An isoleucine in a helix near the C-terminus of the target, a phage tail assembly protein, formed the hydrophobic centre of a site ringed by charged residues. The binder set against it was a 90-residue minibinder.

Target: MAKLPDYLKFNHETGHCDITLSRPLKIAGVDVSVLRMREPTVADQEIASDMGGSDAAREIQTFANLCEQAPDDIRRLPLKDYKRLQSAYISFLD

Starting binder: LDRIVRDLIDSFDPDDVDDDNDLLSSIFFKIKHNLYLVHGISVDDRDLYSAVSSYLSKDRAKEFFDESVTDDERRDFVESVFRDALEEIL

Predicted complex (target, then binder):
């Protein structure tokens, strides 16, 4: 439906979305310029609901799980790049 | 309902939206976060997405980015989407 921006690239074979960051983020000593988000499932929503904490903290944990990153690394993203993760997430709901 | 829509539109900045996908995402997450943070209401993501997408058509999203459309017109458009989606899910 919606035209995807250049920073989102879906892999139709695997169902993952590759998210290009506006600038590299250092994760575990490595510069990362692309995060890969897997398709969220009902189980992912249940896991987030069971965590407790604020809605923001649960959302960050969800993105961390979907991208297979530590939540603290998600928290270090520039807001511009966090919006890119949000856009990728919403694209899976289409 | 009128108060919720007012709060949403007061915090919405048309200049922060980069493209059609970002418009839908911005509306979706602004509704979701406002309902939870201000009103203590949690909604199912799929239900909210369905509501927002039904009132934010591809053609209307293109109009949002038209150079001839004023910021007031953009805000009025978004306000109508906020209101219609909220009436459906609440």
């Amino acid at each position: 439906m919606a035209k995807l921006p250049d920073y989102l690239k879906f892999n139709h074979e695997t169902g993952h979305c590759d998210i290009t960051l506006s600038r590299p983020l250092k994760i575990a000593g490595v510069d990362v310029s692309v995060l890969r988000m897997r398709e969220p499932t009902v189980a992912d929503q249940e896991i987030a609901s069971d965590m407790g904490g604020s809605d923001a903290a649960r959302e960050i944990q969800t993105f961390a799980n979907l991208c297979e990153q530590a939540p603290d690394d998600i928290r270090r993203l520039p807001l511009k790049d966090y919006k890119r993760l949000q856009s990728a997430y919403i694209s899976f709901l289409d | 309902l009128d108060r919720i829509v007012r709060d949403l539109i007061d915090s919405f900045d048309p200049d922060d939206v980069d493209d059609d996908n970002d418009l839908l995402s911005s509306i979706f997450f602004k509704i979701k976060h406002n309902l939870y943070l201000v009103h203590g209401i949690s909604v199912d993501d799929r239900d909210l997405y369905s509501a927002v997408s039904s009132y934010l058509s591809k053609d209307r999203a293109k109009e949002f980015f038209d150079e001839s459309v004023t910021d007031d017109e953009r805000r009025d458009f978004v306000e109508s989407v906020f209101r219609d989606a909220l009436e459906e899910i609440l």

All structures and effects on binding here were computational judgements of a predicted interface, not measurements.

At the start, that isoleucine, target I90, lay against S25, F28 and F29 from the binder's second helix and Y49 from its third. Each round altered the parent sequence, meaning the best design up to that point.

With F29M introduced in round 1, predicted affinity fell sharply. The binder's phenylalanine had rested against target E59, Q86 and I90, and with methionine the complex could not be reliably modelled. A flexible chain was probably a poor replacement for a broad, rigid ring.

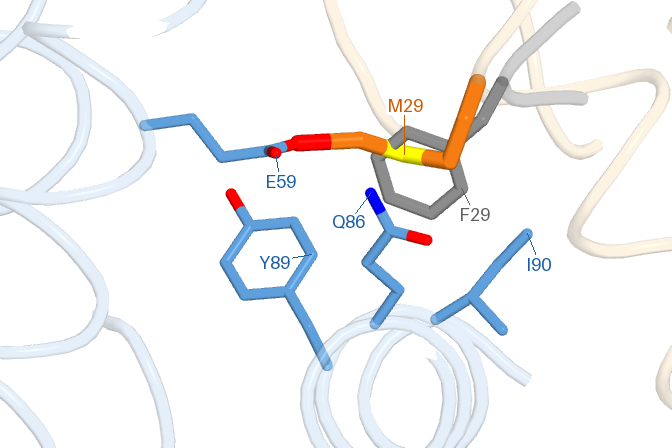
F29M beside target E59, Q86, Y89 and I90, with the old side chain gray, the new one orange and target residues blue. Throughout, dashed lines are the polar contacts of just the one model drawn; only those that persist from model to model count as bonds in the text.

When F28L, K32E and Y36L were made in round 2, predicted binding dropped steeply, leaving no dependable binding geometry. Two rings were removed, one from target I90 and L93 and one from target D55. E32 also put an acid near D55, so several causes were plausible.

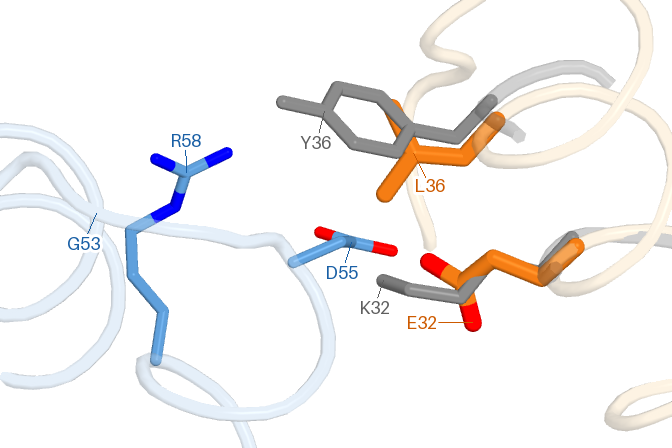
Y36L and K32E, overlaid on the parent pose, near target G53, D55 and R58.

The round 3 variant, N21L, L24F, F28Y and R46E, was modelled as a severely compromised binder. Its placement was uncertain. Binder N21 lost its amide, which had hydrogen-bonded to target S91, and position 28 gained a hydroxyl beside hydrophobic target I90 and L93, but no substitution could be singled out.

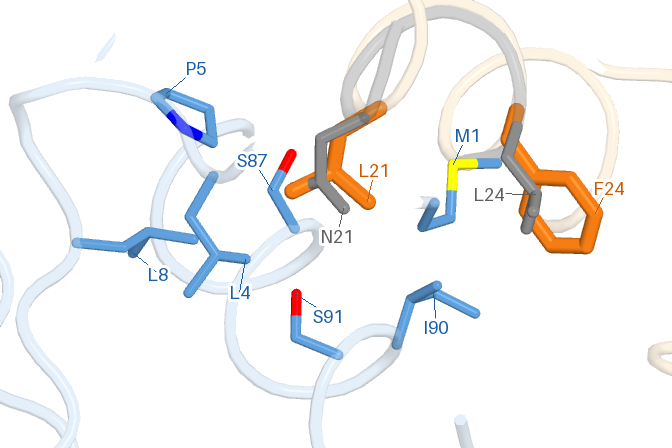
N21L and L24F near target P5, S87, I90 and S91.

Predicted binding after N21Y in round 4 was on par with the parent's. The tyrosine gave up the hydrogen bond to target S91 but lay against target A2, L4, P5 and S91, apparently an even trade. It was not retained.

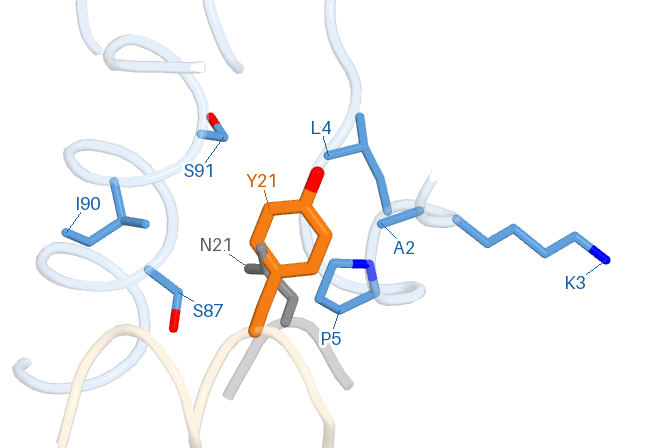
N21Y among target A2, L4, P5 and S91.

With P14V and Y49L in round 5, computed affinity held steady, and the parent sequence stayed. Binder position 14 had no stable target contact either way. Y49 had touched target I90, L93 and D94, hydrogen-bonding to the last, while leucine reached only L93. New polar contacts, from binder D16 to target K83 and binder S25 to target S87, may have compensated.

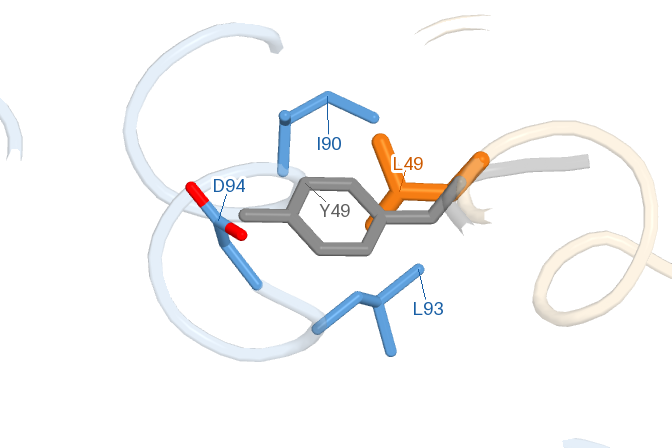
Y49L beside target I90, L93 and D94.

When D18E was made in round 6, predicted binding went up. The aspartate in this binder loop had made no lasting contact, whereas glutamate lay against target Y7 and formed a salt bridge with target R84, probably thanks to its extra methylene. Binder D19 also met target Y7, and binder S26 hydrogen-bonded to target K83. This became the parent sequence.

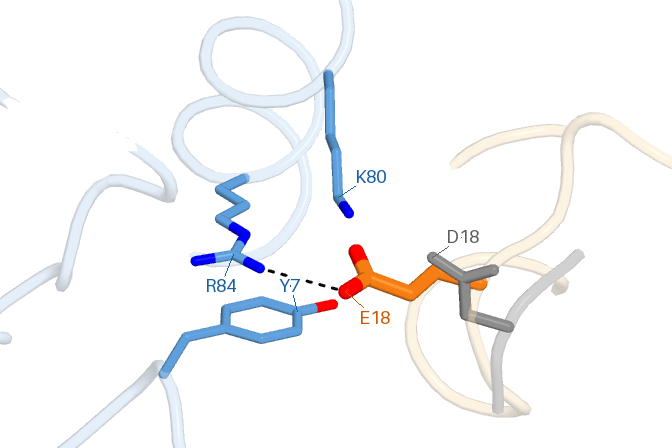
D18E with target Y7, K80 and R84.

Round 7's variant, D19E, F28W, F29W and R46V, was predicted to be a far poorer binder and found no convincing pose. Two tryptophans may have overcrowded the surface around target Q86 to L93. Lengthening binder D19 could also have upset its hydrogen bond to target Y7.

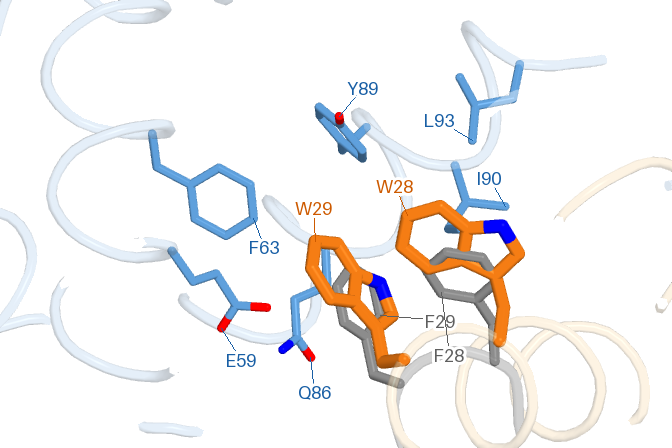
F28W and F29W facing target E59, F63, Q86, Y89, I90 and L93.

Modelled binding after E18H, N21Y, L24R and D45S in round 8 was far worse than the parent's, with no trustworthy complex. The binder lost the acids that had paired with target R84 and hydrogen-bonded to target Y89, and gained a charge near target I90. N21Y, neutral alone earlier, was a less likely cause.

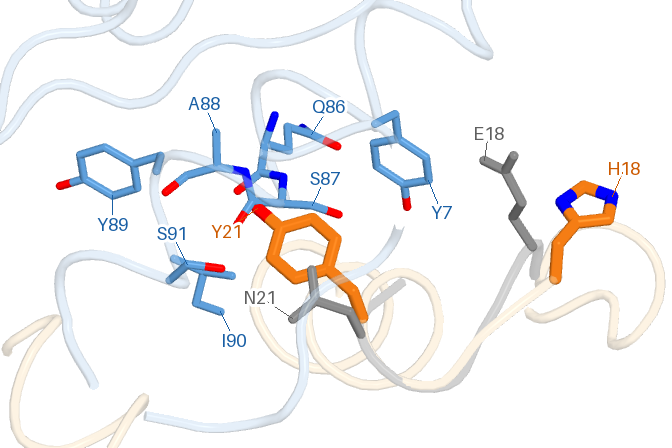
N21Y and E18H, overlaid on the parent pose, near target Y7, S87, I90 and S91.

With D16F, L24F, K32N and R46K in round 9, predicted affinity plunged and the binder's position became uncertain. All four original residues had at most grazed the target, so their contacts did not explain the loss.

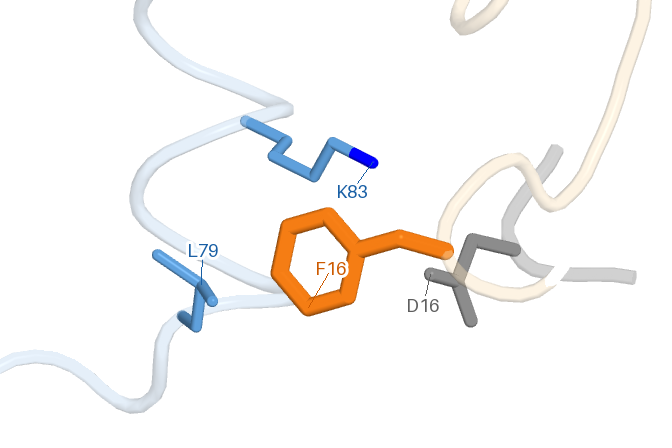
D16F near target L79 and K83.

When E18D, L24D, R46Q and Y49W were combined in round 10, computed binding fell heavily, again without a reliable pose. E18D undid the gain of round 6, but aspartate there had allowed a modelled complex before. An acid near target I90, or a bulky indole against target I90, L93 and D94, may have added to the damage.

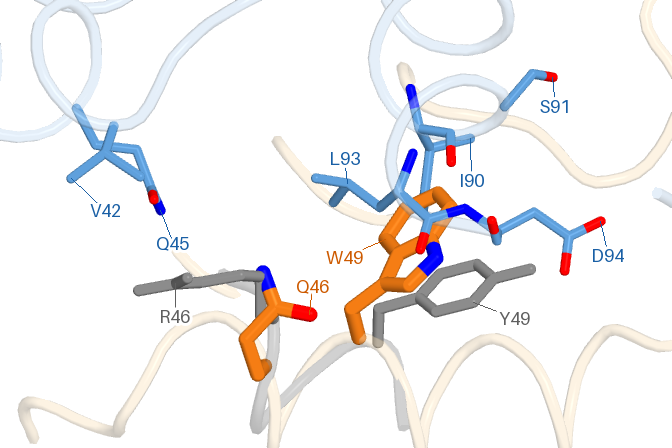
Y49W and R46Q, overlaid on the parent pose, near target Q45, I90, L93 and D94.

The round 11 variant, L1S, Y36R and Y49L, was modelled as an improved binder and became the parent sequence. Binder R36 exchanged tyrosine's hydrogen bond to target R58 for a salt bridge with target D55, despite the nearby positive charge of R58. Binder L49 touched target I90, L93 and D94 without the old hydrogen bond, and position 1 stayed off the interface. Since Y49L had been part of a neutral pair, the salt bridge was a plausible but unproven source of the gain.

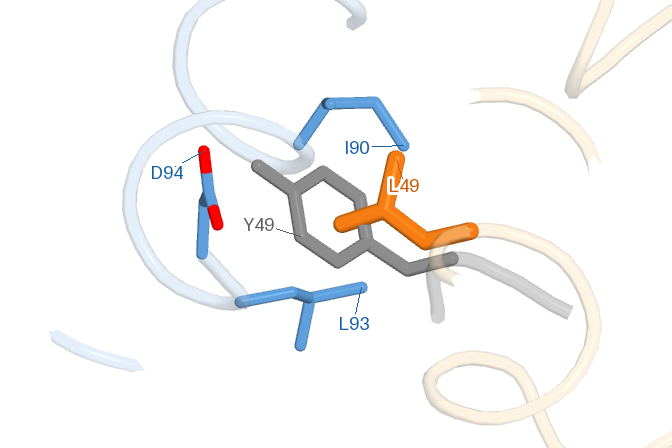
Y49L against target I90, L93 and D94.

Predicted binding after N21L and L37E in round 12 was better than the parent's, and both were carried forward. Leucine replaced the binder's hydrogen bond to target S87 with nonpolar contact against target P5 and S87, while binder L24 settled onto target I90. This packing may have outweighed two apparent drawbacks: binder E37 sat near the like-charged target D55, and binder R36 lost its salt bridge.

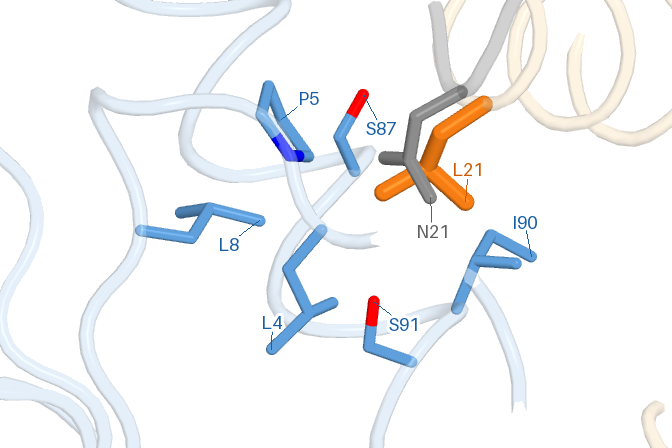
N21L near target P5, S87, I90 and S91.

With S1F, P14V, D22V and E37S in round 13, computed affinity fell. Binder V22 still touched target K83 but could not form aspartate's salt bridge, and binder S26 lost its hydrogen bond to the same lysine. These losses seemed the likeliest cause, as positions 1 and 14 were off the interface and S37 removed a repulsion with target D55.

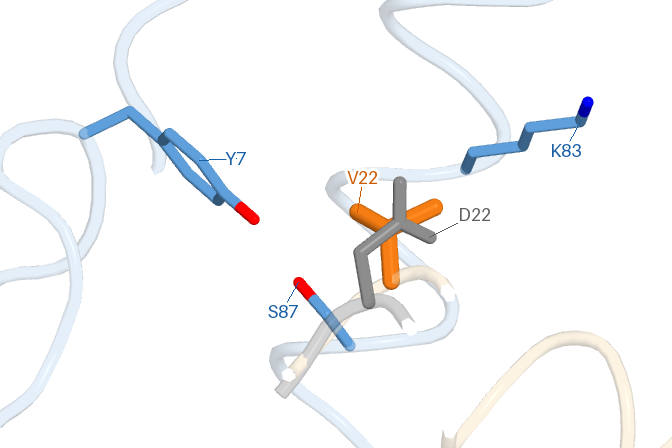
D22V near target Y7, K83 and S87.

When D16G, H33F and I89V were made in round 14, predicted binding went down sharply. Binder F33 lay against target D55 and E59 but lacked histidine's hydrogen bond to E59, and a nonpolar ring probably suited two carboxylates poorly. Binder G16 made a backbone hydrogen bond to target K83, and binder V89 made no steady contact.

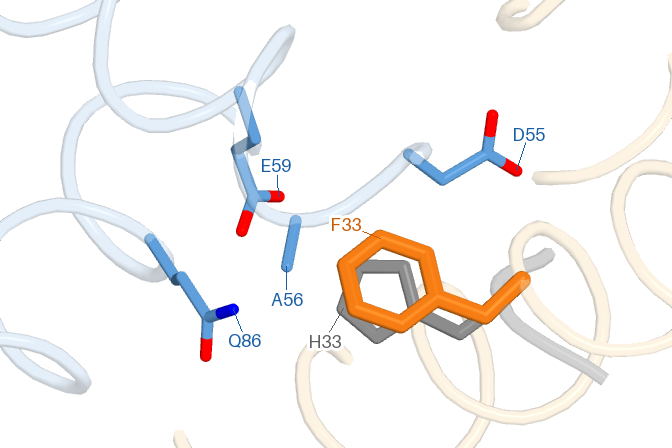
H33F beside target D55, A56, E59 and Q86.

Round 15's variant, D20E, S25A, S53K and K58E, was predicted to be a stronger binder and took over as the parent sequence. Binder K53 reached target D94 with a salt bridge where serine had made no steady contact. Binder A25 sat against target I90, which serine had only brushed, and binder L21 now reached I90 too. Either the charge pair or the closer packing could have helped, while binder positions 20 and 58 stayed clear of the target.

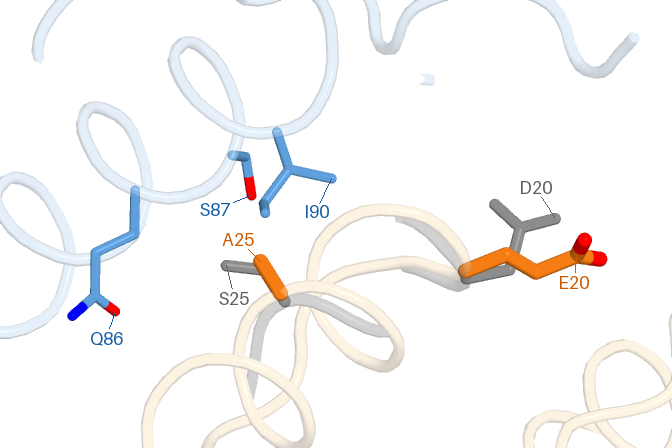
S25A and D20E near target Q86, S87 and I90.

Computed binding after E18V and D45L in round 16 was far below the parent's, and no credible complex emerged. Binder E18 had been bridging target K80 and R84, and binder D45 hydrogen-bonding to target Y89. Aliphatic side chains could do neither, though, as in round 8, the two losses were not separable.

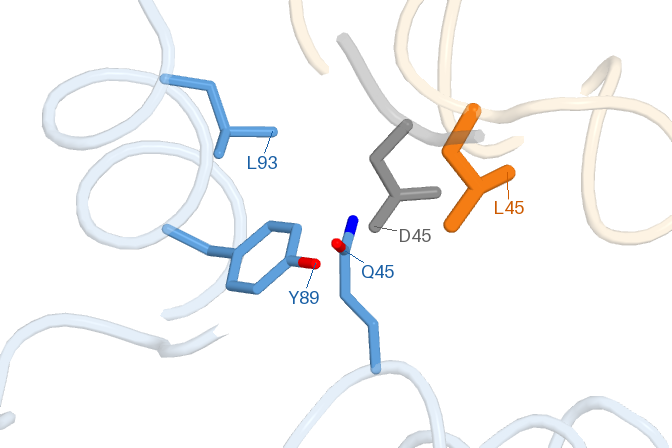
D45L, overlaid on the parent pose, near target Q45, Y89 and L93.

With H33F and S42R in round 17, predicted affinity declined. Binder F33 scarcely reached target D55 and again could not hydrogen-bond to target E59. Binder R42 gained a hydrogen bond to the backbone of target S49, while binder S26 lost its bond to target K83. Two setbacks involving H33F suggested, without isolating it, that the histidine mattered.

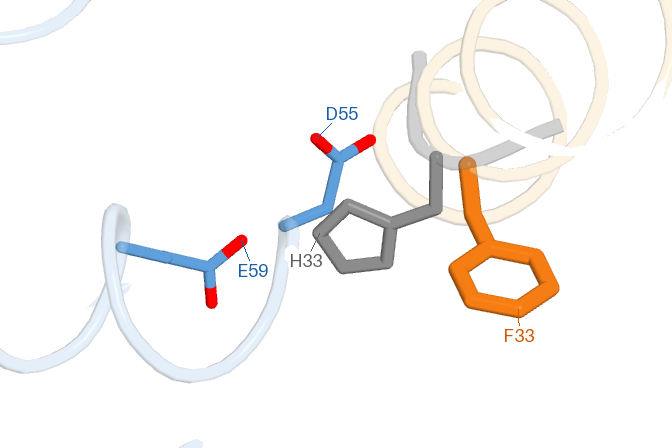
H33F with target D55 and E59.

The round 15 design was the best overall, with a confidently modelled interface and far better predicted binding than the start. It carried L1S, D18E, D20E, N21L, S25A, Y36R, L37E, Y49L, S53K and K58E.

Final binder: SDRIVRDLIDSFDPDDVEDELDLLASIFFKIKHNLREVHGISVDDRDLLSAVKSYLSEDRAKEFFDESVTDDERRDFVESVFRDALEEIL

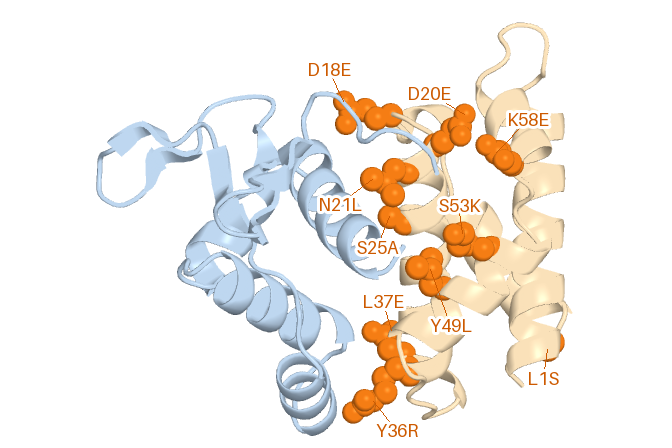
The final complex, target pale blue and binder pale orange, with side chains that differ from the start as orange spheres.

The predictions favored a nonpolar cluster around target I90, built from binder L21, L24, A25, F28, F29 and L49. Phenylalanine at 29 had direct support, whereas position 49 accepted tyrosine or leucine. Around that core they favored matched polar partners from the binder: a long acid at 18 for target K80 and R84, D19 for target Y7, D22 and S26 for target K83, H33 for target E59, D45 for target Y89 and K53 for target D94. The predictions disfavored methionine at 29 and, on evidence from combined substitutions only, other replacements of F28 or F29, charged or aromatic residues at 24, and nonpolar side chains at 18, 22, 33 or 45.